User: What chemical problem does this site on the HEAT repeat domain-containing protein from Bdellovibrio sp. pose for a 72-residue minibinder?

Target: MKLKLFLGVLGITVSTWAAVQSQVAENSQGSFAAQMSVAKNASLPMGARWSALLRAADVASSEQIEEIRTFTKSSDWYMRNAAMMALSKMGGDYAIEEAKKLVKDKALVVRSAAVDLIATKFTLENRKILADELAQNYNFKGKHSLWIRPQIMKHLASRASRDDRAFFARYLFDQDSVIEELAADTLEKITDVNFSGKDHLAQWKVFVKEKKWL

Starting binder: MDPDEKEFFKEIKKMLKKIVSDLYFKKLDDLSDEELKKILKDLFSDDDDDDDDDESLEEVIEEFLDYLFDNE

Structure prediction before any mutation:
């Protein structure tokens, strides 16, 4: 009986230690070092690398953030995107400062992730950065908006007040009707002025000129 | 399908749904494969110039389209 208890305690300790190691390995198979090894290995599939960096972010300490940040300079667009999404999960001002650089990235999927991160801290400076991106030639394809333009407009609109009506009134005259419609929807929300029907954009354009909101 | 690849493609699908809704005022099912390929190329292109020489990008897009229709 005492021998069974000692074997039970020893077996529990060995089994508990092995279970802790298995659970530590399972929970930290996901360990930061293990995940970064996968993320850094360019011979591995894109999804494995992408997911590994996101898992690394889940377990990263504040000292380990710099290793994640280095992926914002990866030659692989999906790893730059993963880095932006990883930094978004961790948050903080340094993440937003990195996003201010990547909002100009060559890849639209990276720029779009950066926009969402910048928008999490809606300061006057950050609003100006997002608004300036609306005008950038690289956010058009020909005469049409790339998705980042309506994405930005929706962020600006979500925090808009009546004081913003001049800004949105200008975007009633955008070259892209998607942006014009978003501007009109926003003006309706913040001013309680409504125009219905197929000619509502023309009515908005006349109205803002008459009211001198431009 | 590999769980990591599936998770990556789920995020791409979420983004694609937003793009189709926001830019085209349509549902994902309303677009042809050719229209979807153009959107995905714009989304993933790492080059401002003529970037259609990237065969690995084409493979990713085709794999994603297979995922998209297999999980319908």
């Amino acid at each position: 009986m005492k021998l069974k208890l000692f074997l039970g305690v020893l077996g529990i300790t060995v089994s508990t230690w092995a279970a802790v190691q298995s659970q530590v390995a399972e929970n930290s198979q996901g360990s930061f070092a293990a995940q970064m090894s996968v993320a850094k290995n360019a011979s591995l599939p894109m999804g494995a690398r992408w997911s590994a960096l996101l898992r690394a972010a889940d377990v990263a300490s504040s000292e380990q953030i710099e290793e994640i940040r280095t992926f914002t300079k990866s030659s692989d667009w999906y790893m730059r995107n993963a880095a932006m999404m990883a930094l978004s999960k961790m948050g903080g001002d340094y993440a937003i400062e990195e996003a201010k650089k990547l909002v100009k990235d060559k890849a639209l999927v990276v720029r779009s992730a950066a926009v969402d991160l910048i928008a999490t801290k809606f300061t006057l400076e950050n609003r100006k950065i997002l608004a300036d991106e609306l005008a950038q030639n690289y956010n058009f394809k020909g005469k049409h908006s790339l998705w980042i333009r309506p994405q930005i407009m929706k962020h600006l609109a979500s925090r808009a007040s009546r004081d913003d009506r001049a800004f949105f009134a200008r975007y009633l005259f955008d070259q892209d009707s998607v942006i014009e419609e978003l501007a009109a929807d926003t003006l309706e929300k913040i001013t309680d002025v409504n125009f219905s029907g197929k000619d509502h954009l023309a009515q908005w354009k006349v109205f803002v000129k008459e009211k001198k909101w431009l | 399908m590999d769980p990591d690849e599936k998770e990556f493609f789920k995020e791409i699908k979420k983004m694609l749904k937003k793009i189709v809704s926001d830019l085209y005022f349509k549902k994902l099912d309303d677009l042809s494969d050719e229209e979807l390929k153009k959107i995905l190329k714009d989304l993933f292109s790492d080059d401002d110039d003529d970037d259609d020489d990237d065969e690995s990008l084409e493979e990713v897009i085709e794999e994603f389209l297979d995922y998209l229709f297999d999980n319908e």

Model: The largely helical surface mixes aromatic and aliphatic side chains with lysines and arginines, so a binder must cover greasy patches while accommodating charge. Every structure and binding effect here is a computational prediction, not a measurement.

User: Binder Met15, in helix 1, rests on target Val109. How does binding shift, if at all, with p.Met15Val?

Model: It is predicted to shift upward, and this mutant becomes the baseline. Val15 meets target Trp147 instead, while binder Phe8 gains target Tyr78. The shorter side chain may let the helix settle better.

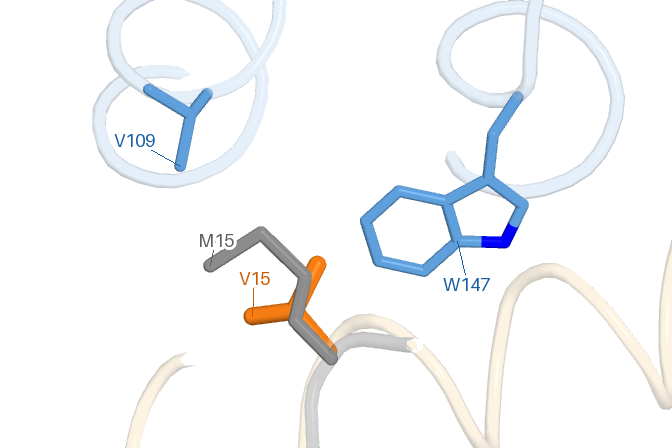
The p.Met15Val site with target Val109 and Trp147, showing the old side chain gray, the new orange and target residues blue. Here and below, any dashes link polar atoms that lie close in one sampled model; the text follows the consensus of the predictions, so the two can differ.

User: Binder Glu5 hydrogen-bonds to target Gly47's backbone, Leu43 contacts target Leu108 and Val109, and Leu57 grazes target Trp77. Are p.Glu5Ile, p.Leu43His and p.Leu57Ile together likely to make the binder stickier?

Model: No, likely far less sticky, with no reliable placement. Losing a hydrogen-bonding side chain and putting polar histidine against aliphatic residues could both contribute.

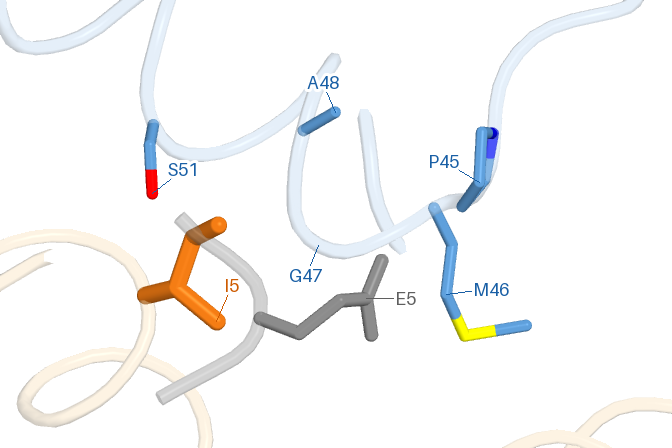
The p.Glu5Ile site with target Pro45, Met46, Gly47, Ala48 and Ser51.

User: Binder Ile19 touches target Trp147, Leu23 touches target Trp147 and Pro150, and Phe25 touches target Val178. Say whether combining p.Ile19Met, p.Leu23Arg and p.Phe25Leu hurts or helps.

Model: It hurts predicted binding greatly, leaving the pose uncertain. Arginine may suit this nonpolar patch poorly, though its effect isn't isolated.

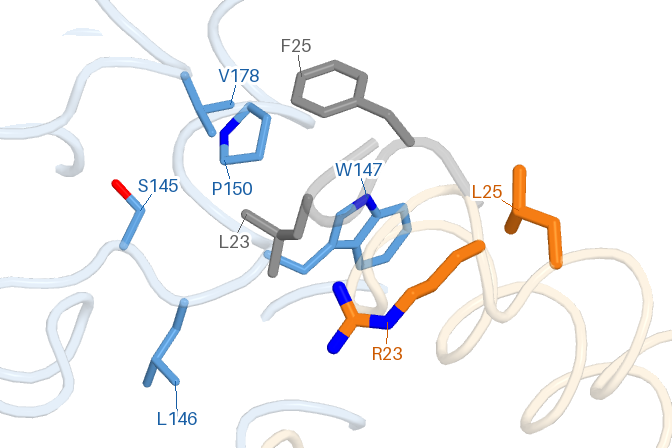
The p.Leu23Arg and p.Phe25Leu sites, overlaid on the baseline pose, near target Trp147, Pro150 and Val178.

User: Binder Glu11 lies against target Trp50 and Met85, Lys18 against target Trp147, and loop residue Asp47 has no stable partner. How does binding shift with p.Glu11Phe, p.Lys18Arg and p.Asp47Lys?

Model: The predicted shift is upward, making this the new baseline. Phe11 keeps both partners and adds target Asn81 and Val109. Arg18 retains Trp147 and forms a salt bridge with target Asp116. Lys47 hydrogen-bonds to the backbones of target Lys104 and Lys106 and leans on Lys106 and Tyr138, while binder Asp46 no longer sits near the like-charged target Asp105. Better nonpolar burial and charge pairing plausibly help, but no single mutation can take the credit.

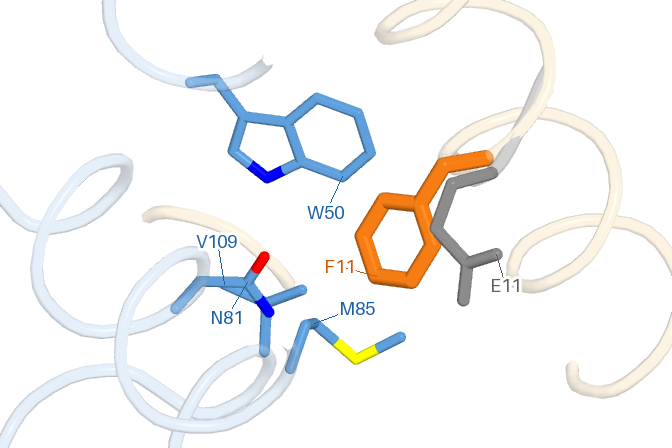
The p.Glu11Phe site with target Trp50, Asn81, Met85 and Val109.

User: Binder Ser56, in helix 3, has no lasting target contact. Is p.Ser56Ala likely to make it stickier?

Model: No, likely about unchanged, so the baseline stays. Alanine finds no partner either, which probably explains it.

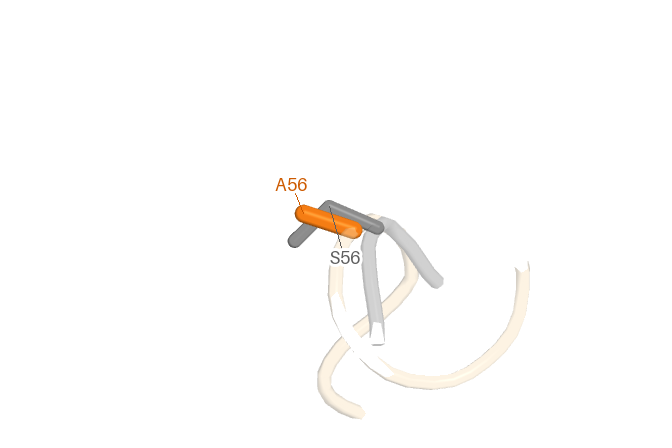
The p.Ser56Ala site, with no target residue close enough to draw.

User: Binder Val15 sits against target Trp147. Does p.Val15Phe hurt or help?

Model: It is predicted to hurt greatly, although Phe15 touches target Val109 and Ser112 as well as Trp147. Valine outperforms both methionine and phenylalanine, suggesting limited room: more contact need not mean a better fit.

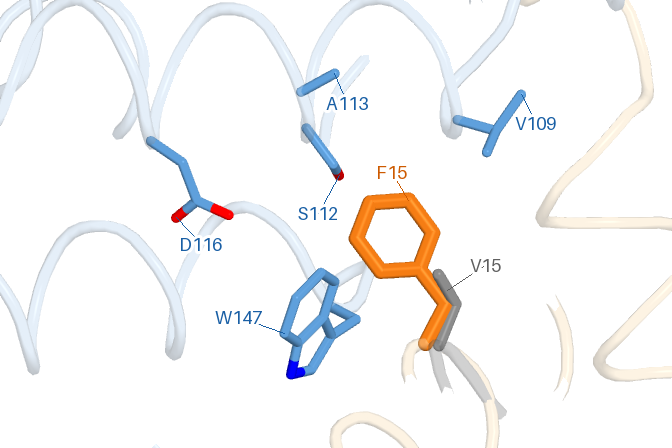
The p.Val15Phe site with target Val109, Ser112, Ala113, Asp116 and Trp147.

User: Binder Asp22 hydrogen-bonds to target Trp147 and pairs with target Lys154. In helix 2, Leu43 covers target Leu108 and Val109, and Phe44 covers target Trp77 and Val109. What shift comes with p.Asp22Glu, p.Leu43Glu and p.Phe44His?

Model: A steep downward one is predicted, and no dependable pose emerges. Making two neighboring nonpolar residues polar could be costly, as could lengthening the acid at 22.

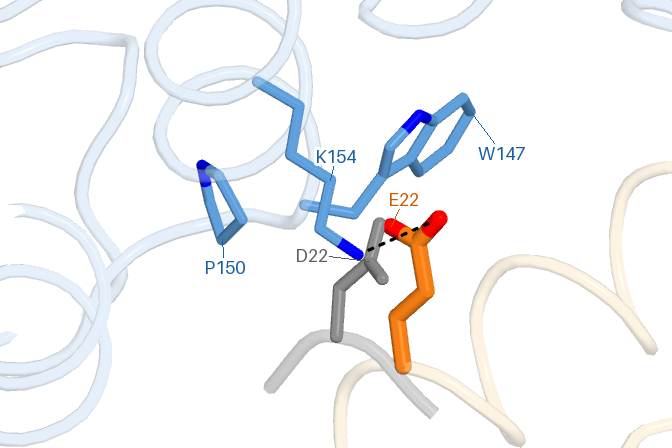
The p.Asp22Glu site with target Trp147, Pro150 and Lys154.

User: Binder Phe11 contacts target Trp50, Asn81, Met85 and Val109; Leu23 contacts target Trp147, Pro150 and Val178; Asp42 salt-bridges target Lys141. Are p.Phe11Tyr, p.Leu23Asn and p.Asp42Tyr likely to make it stickier?

Model: No, likely much less sticky. Tyr11 hydrogen-bonds to Asn81 but loses Val109, and neither Asn23 nor Tyr42 holds a contact. The binder shifts, and its Asp22 leaves Trp147. These losses seem to outweigh the new bond.

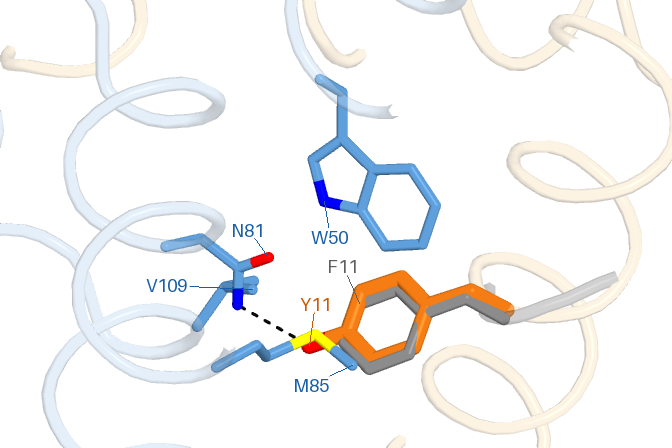
The p.Phe11Tyr site with target Trp50, Asn81, Met85 and Val109.

User: Binder Phe44 rests on target Trp77 and Val109. Does p.Phe44Val hurt or help?

Model: Neither, by prediction, and the baseline keeps phenylalanine. Val44 loses Val109 but retains Trp77, while binder Glu5 settles against target Gly47. An aromatic ring appears dispensable here.

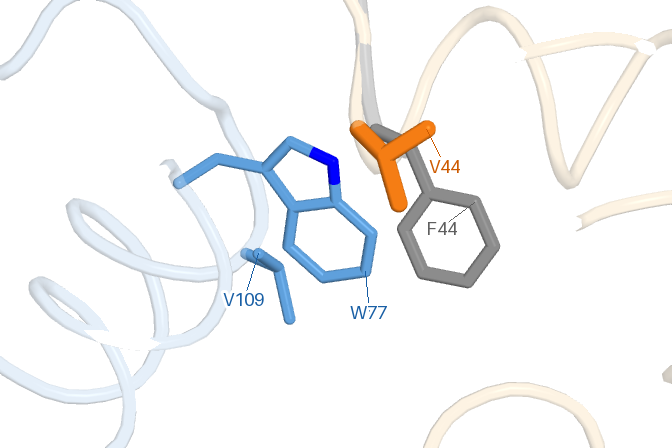
The p.Phe44Val site with target Trp77 and Val109.

User: Binder Arg18 engages target Asp116 and Trp147, Leu23 the Trp147 patch, and Phe44 target Trp77 and Val109. How does binding shift with p.Arg18Ser, p.Leu23Gly and p.Phe44Leu?

Model: Sharply downward, as modelled. Ser18 loses its partners, Gly23 only brushes target Val178, and binder Asp22 lets go of Trp147. Leu44 still meets Trp77, so uncovering Trp147 and breaking the salt bridge are the likelier causes.

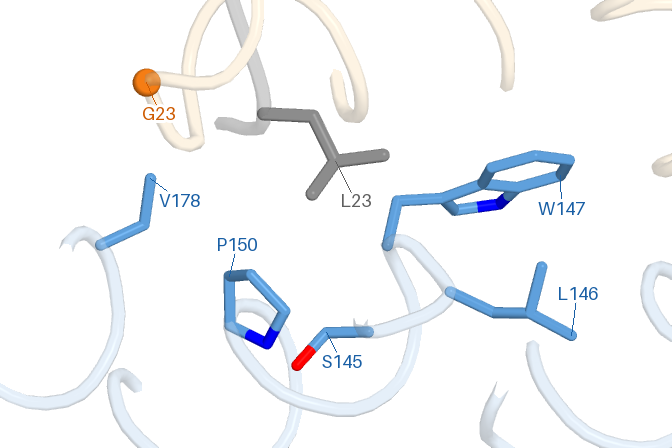
The p.Leu23Gly site with target Ser145, Leu146, Trp147, Pro150 and Val178.

User: Is p.Phe44Asn, replacing that same binder ring on target Trp77 and Val109, likely to make it stickier?

Model: No, likely far less sticky, with no trustworthy pose. Since similarly sized valine is tolerated, polarity is the more probable problem.

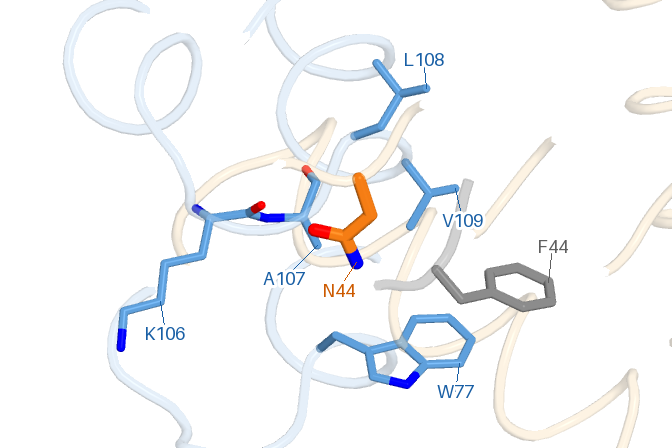
The p.Phe44Asn site, overlaid on the baseline pose, with target Trp77, Lys106, Ala107, Leu108 and Val109.

User: Binder Asp22 bonds with target Trp147 and Lys154, Phe25 touches target Val178, and Asp46 salt-bridges target Arg80. Do p.Asp22Val, p.Phe25Trp and p.Asp46Trp hurt or help?

Model: Together they hurt predicted binding. Val22 touches target Trp147, Pro150 and Lys154 without polar bonds, Trp25 finds no steady partner, and Trp46 lies on target Asp105, Lys106 and Tyr138. Binder Val15 also loses Trp147. The added packing apparently cannot repay the losses, which include both salt bridges.

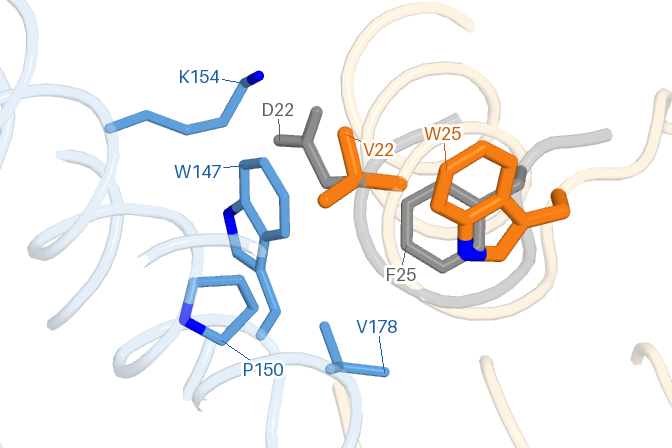
The p.Asp22Val and p.Phe25Trp sites with target Trp147, Pro150, Lys154 and Val178.

User: Binder Glu5 bonds to target Gly47, Leu23 covers the Trp147 patch, and Phe44 meets target Trp77 and Val109. Which way does binding shift with p.Glu5Arg, p.Leu23Gly and p.Phe44His?

Model: Far downward in the prediction, with the placement unresolved. Reversing a charge while weakening two nonpolar contacts may disturb several parts of the interface at once.

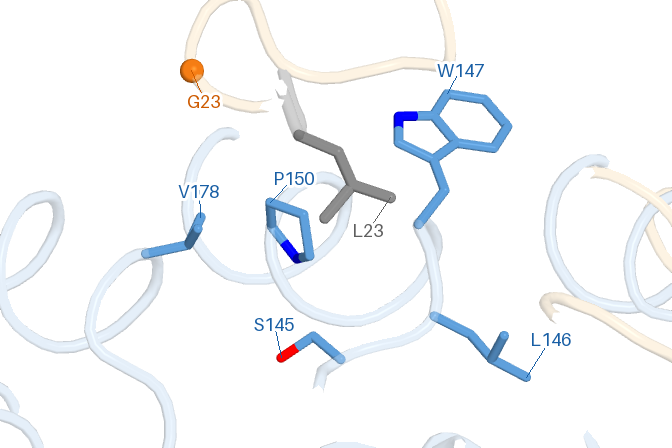
The p.Leu23Gly site, overlaid on the baseline pose, near target Trp147, Pro150 and Val178.

User: Binder Phe8 nestles among target Met46, Gly47, Trp50, Trp77 and Tyr78, while Glu5 holds target Gly47 and Leu23 the Trp147 patch. Are p.Glu5Leu, p.Phe8Gly and p.Leu23Gln likely to make it stickier?

Model: No, likely much less sticky, and no convincing pose forms. Glycine removes a well-surrounded ring and may loosen helix 1, though the other mutations could matter too.

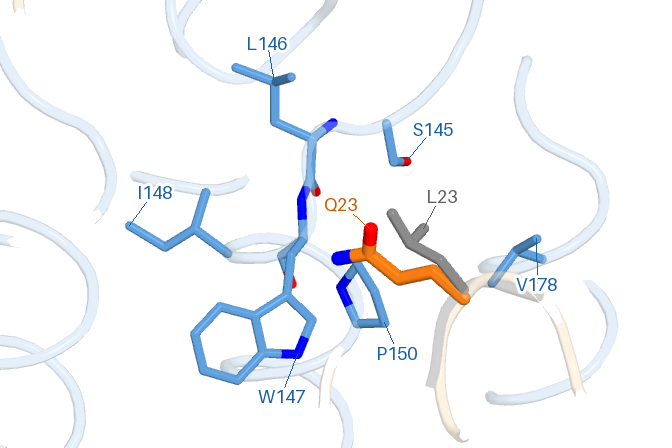
The p.Leu23Gln site, overlaid on the baseline pose, near target Trp147, Ile148, Pro150 and Val178.

User: Binder Arg18 pairs with target Asp116, Leu43 contacts target Leu108 and Val109, and Lys47 bonds to the backbones of target Lys104 and Lys106. Do p.Arg18Gln, p.Leu43Ile and p.Lys47Ile hurt or help?

Model: They are expected to hurt. Gln18 touches target Trp147 but forms no salt bridge. Ile43 merely skims its neighbors and loses leucine's backbone hydrogen bond to Val109. Ile47 keeps Lys106 and reaches target Arg111 but loses Lys104. The missing polar bonds and looser packing may share the blame.

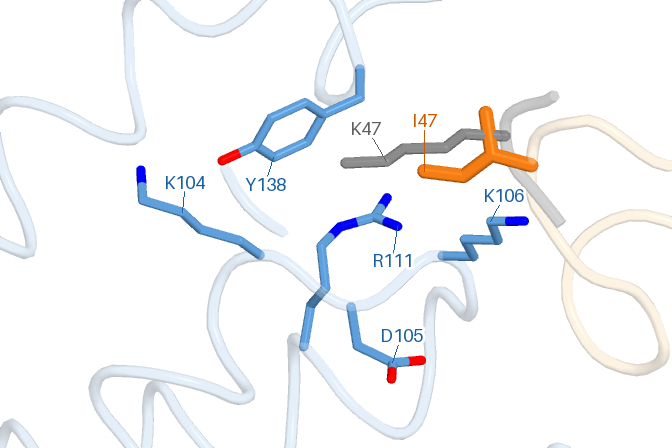
The p.Lys47Ile site with target Lys104, Asp105, Lys106, Arg111 and Tyr138.

User: Which design comes out best?

Model: The baseline carrying p.Met15Val, p.Glu11Phe, p.Lys18Arg and p.Asp47Lys, whose confidently modelled interface is predicted to bind better than the start.

Final binder: MDPDEKEFFKFIKKVLKRIVSDLYFKKLDDLSDEELKKILKDLFSDKDDDDDDDESLEEVIEEFLDYLFDNE

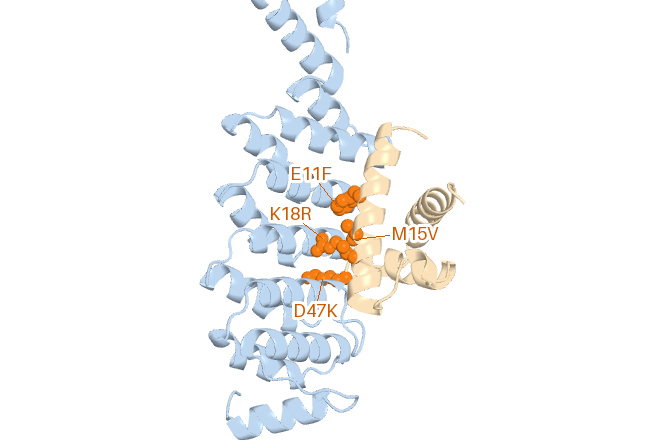
The final complex, target pale blue and binder pale orange, with side chains differing from the start as orange spheres.

User: What does this target want from a binder?

Model: The predictions favor a first helix with Phe8 and Phe11 around target Trp50, and compact Val15, Ile19 and Leu23 along target Trp147. Helix 2 adds Leu43 on target Leu108 and Val109, and phenylalanine or valine at 44 on target Trp77.

They also favor matched charges: binder Asp4, Arg18, Asp22, Asp42 and Asp46 pair with target Arg55, Asp116, Lys154, Lys141 and Arg80, respectively, while binder Glu5 and Lys47 bond to target backbone.

The clearest things to avoid are bulk at 15 and a polar residue such as asparagine at 44. Replacing Leu23 with glycine or polar residues, or giving up salt bridges, also looks unfavorable, though that evidence comes only from combined mutations.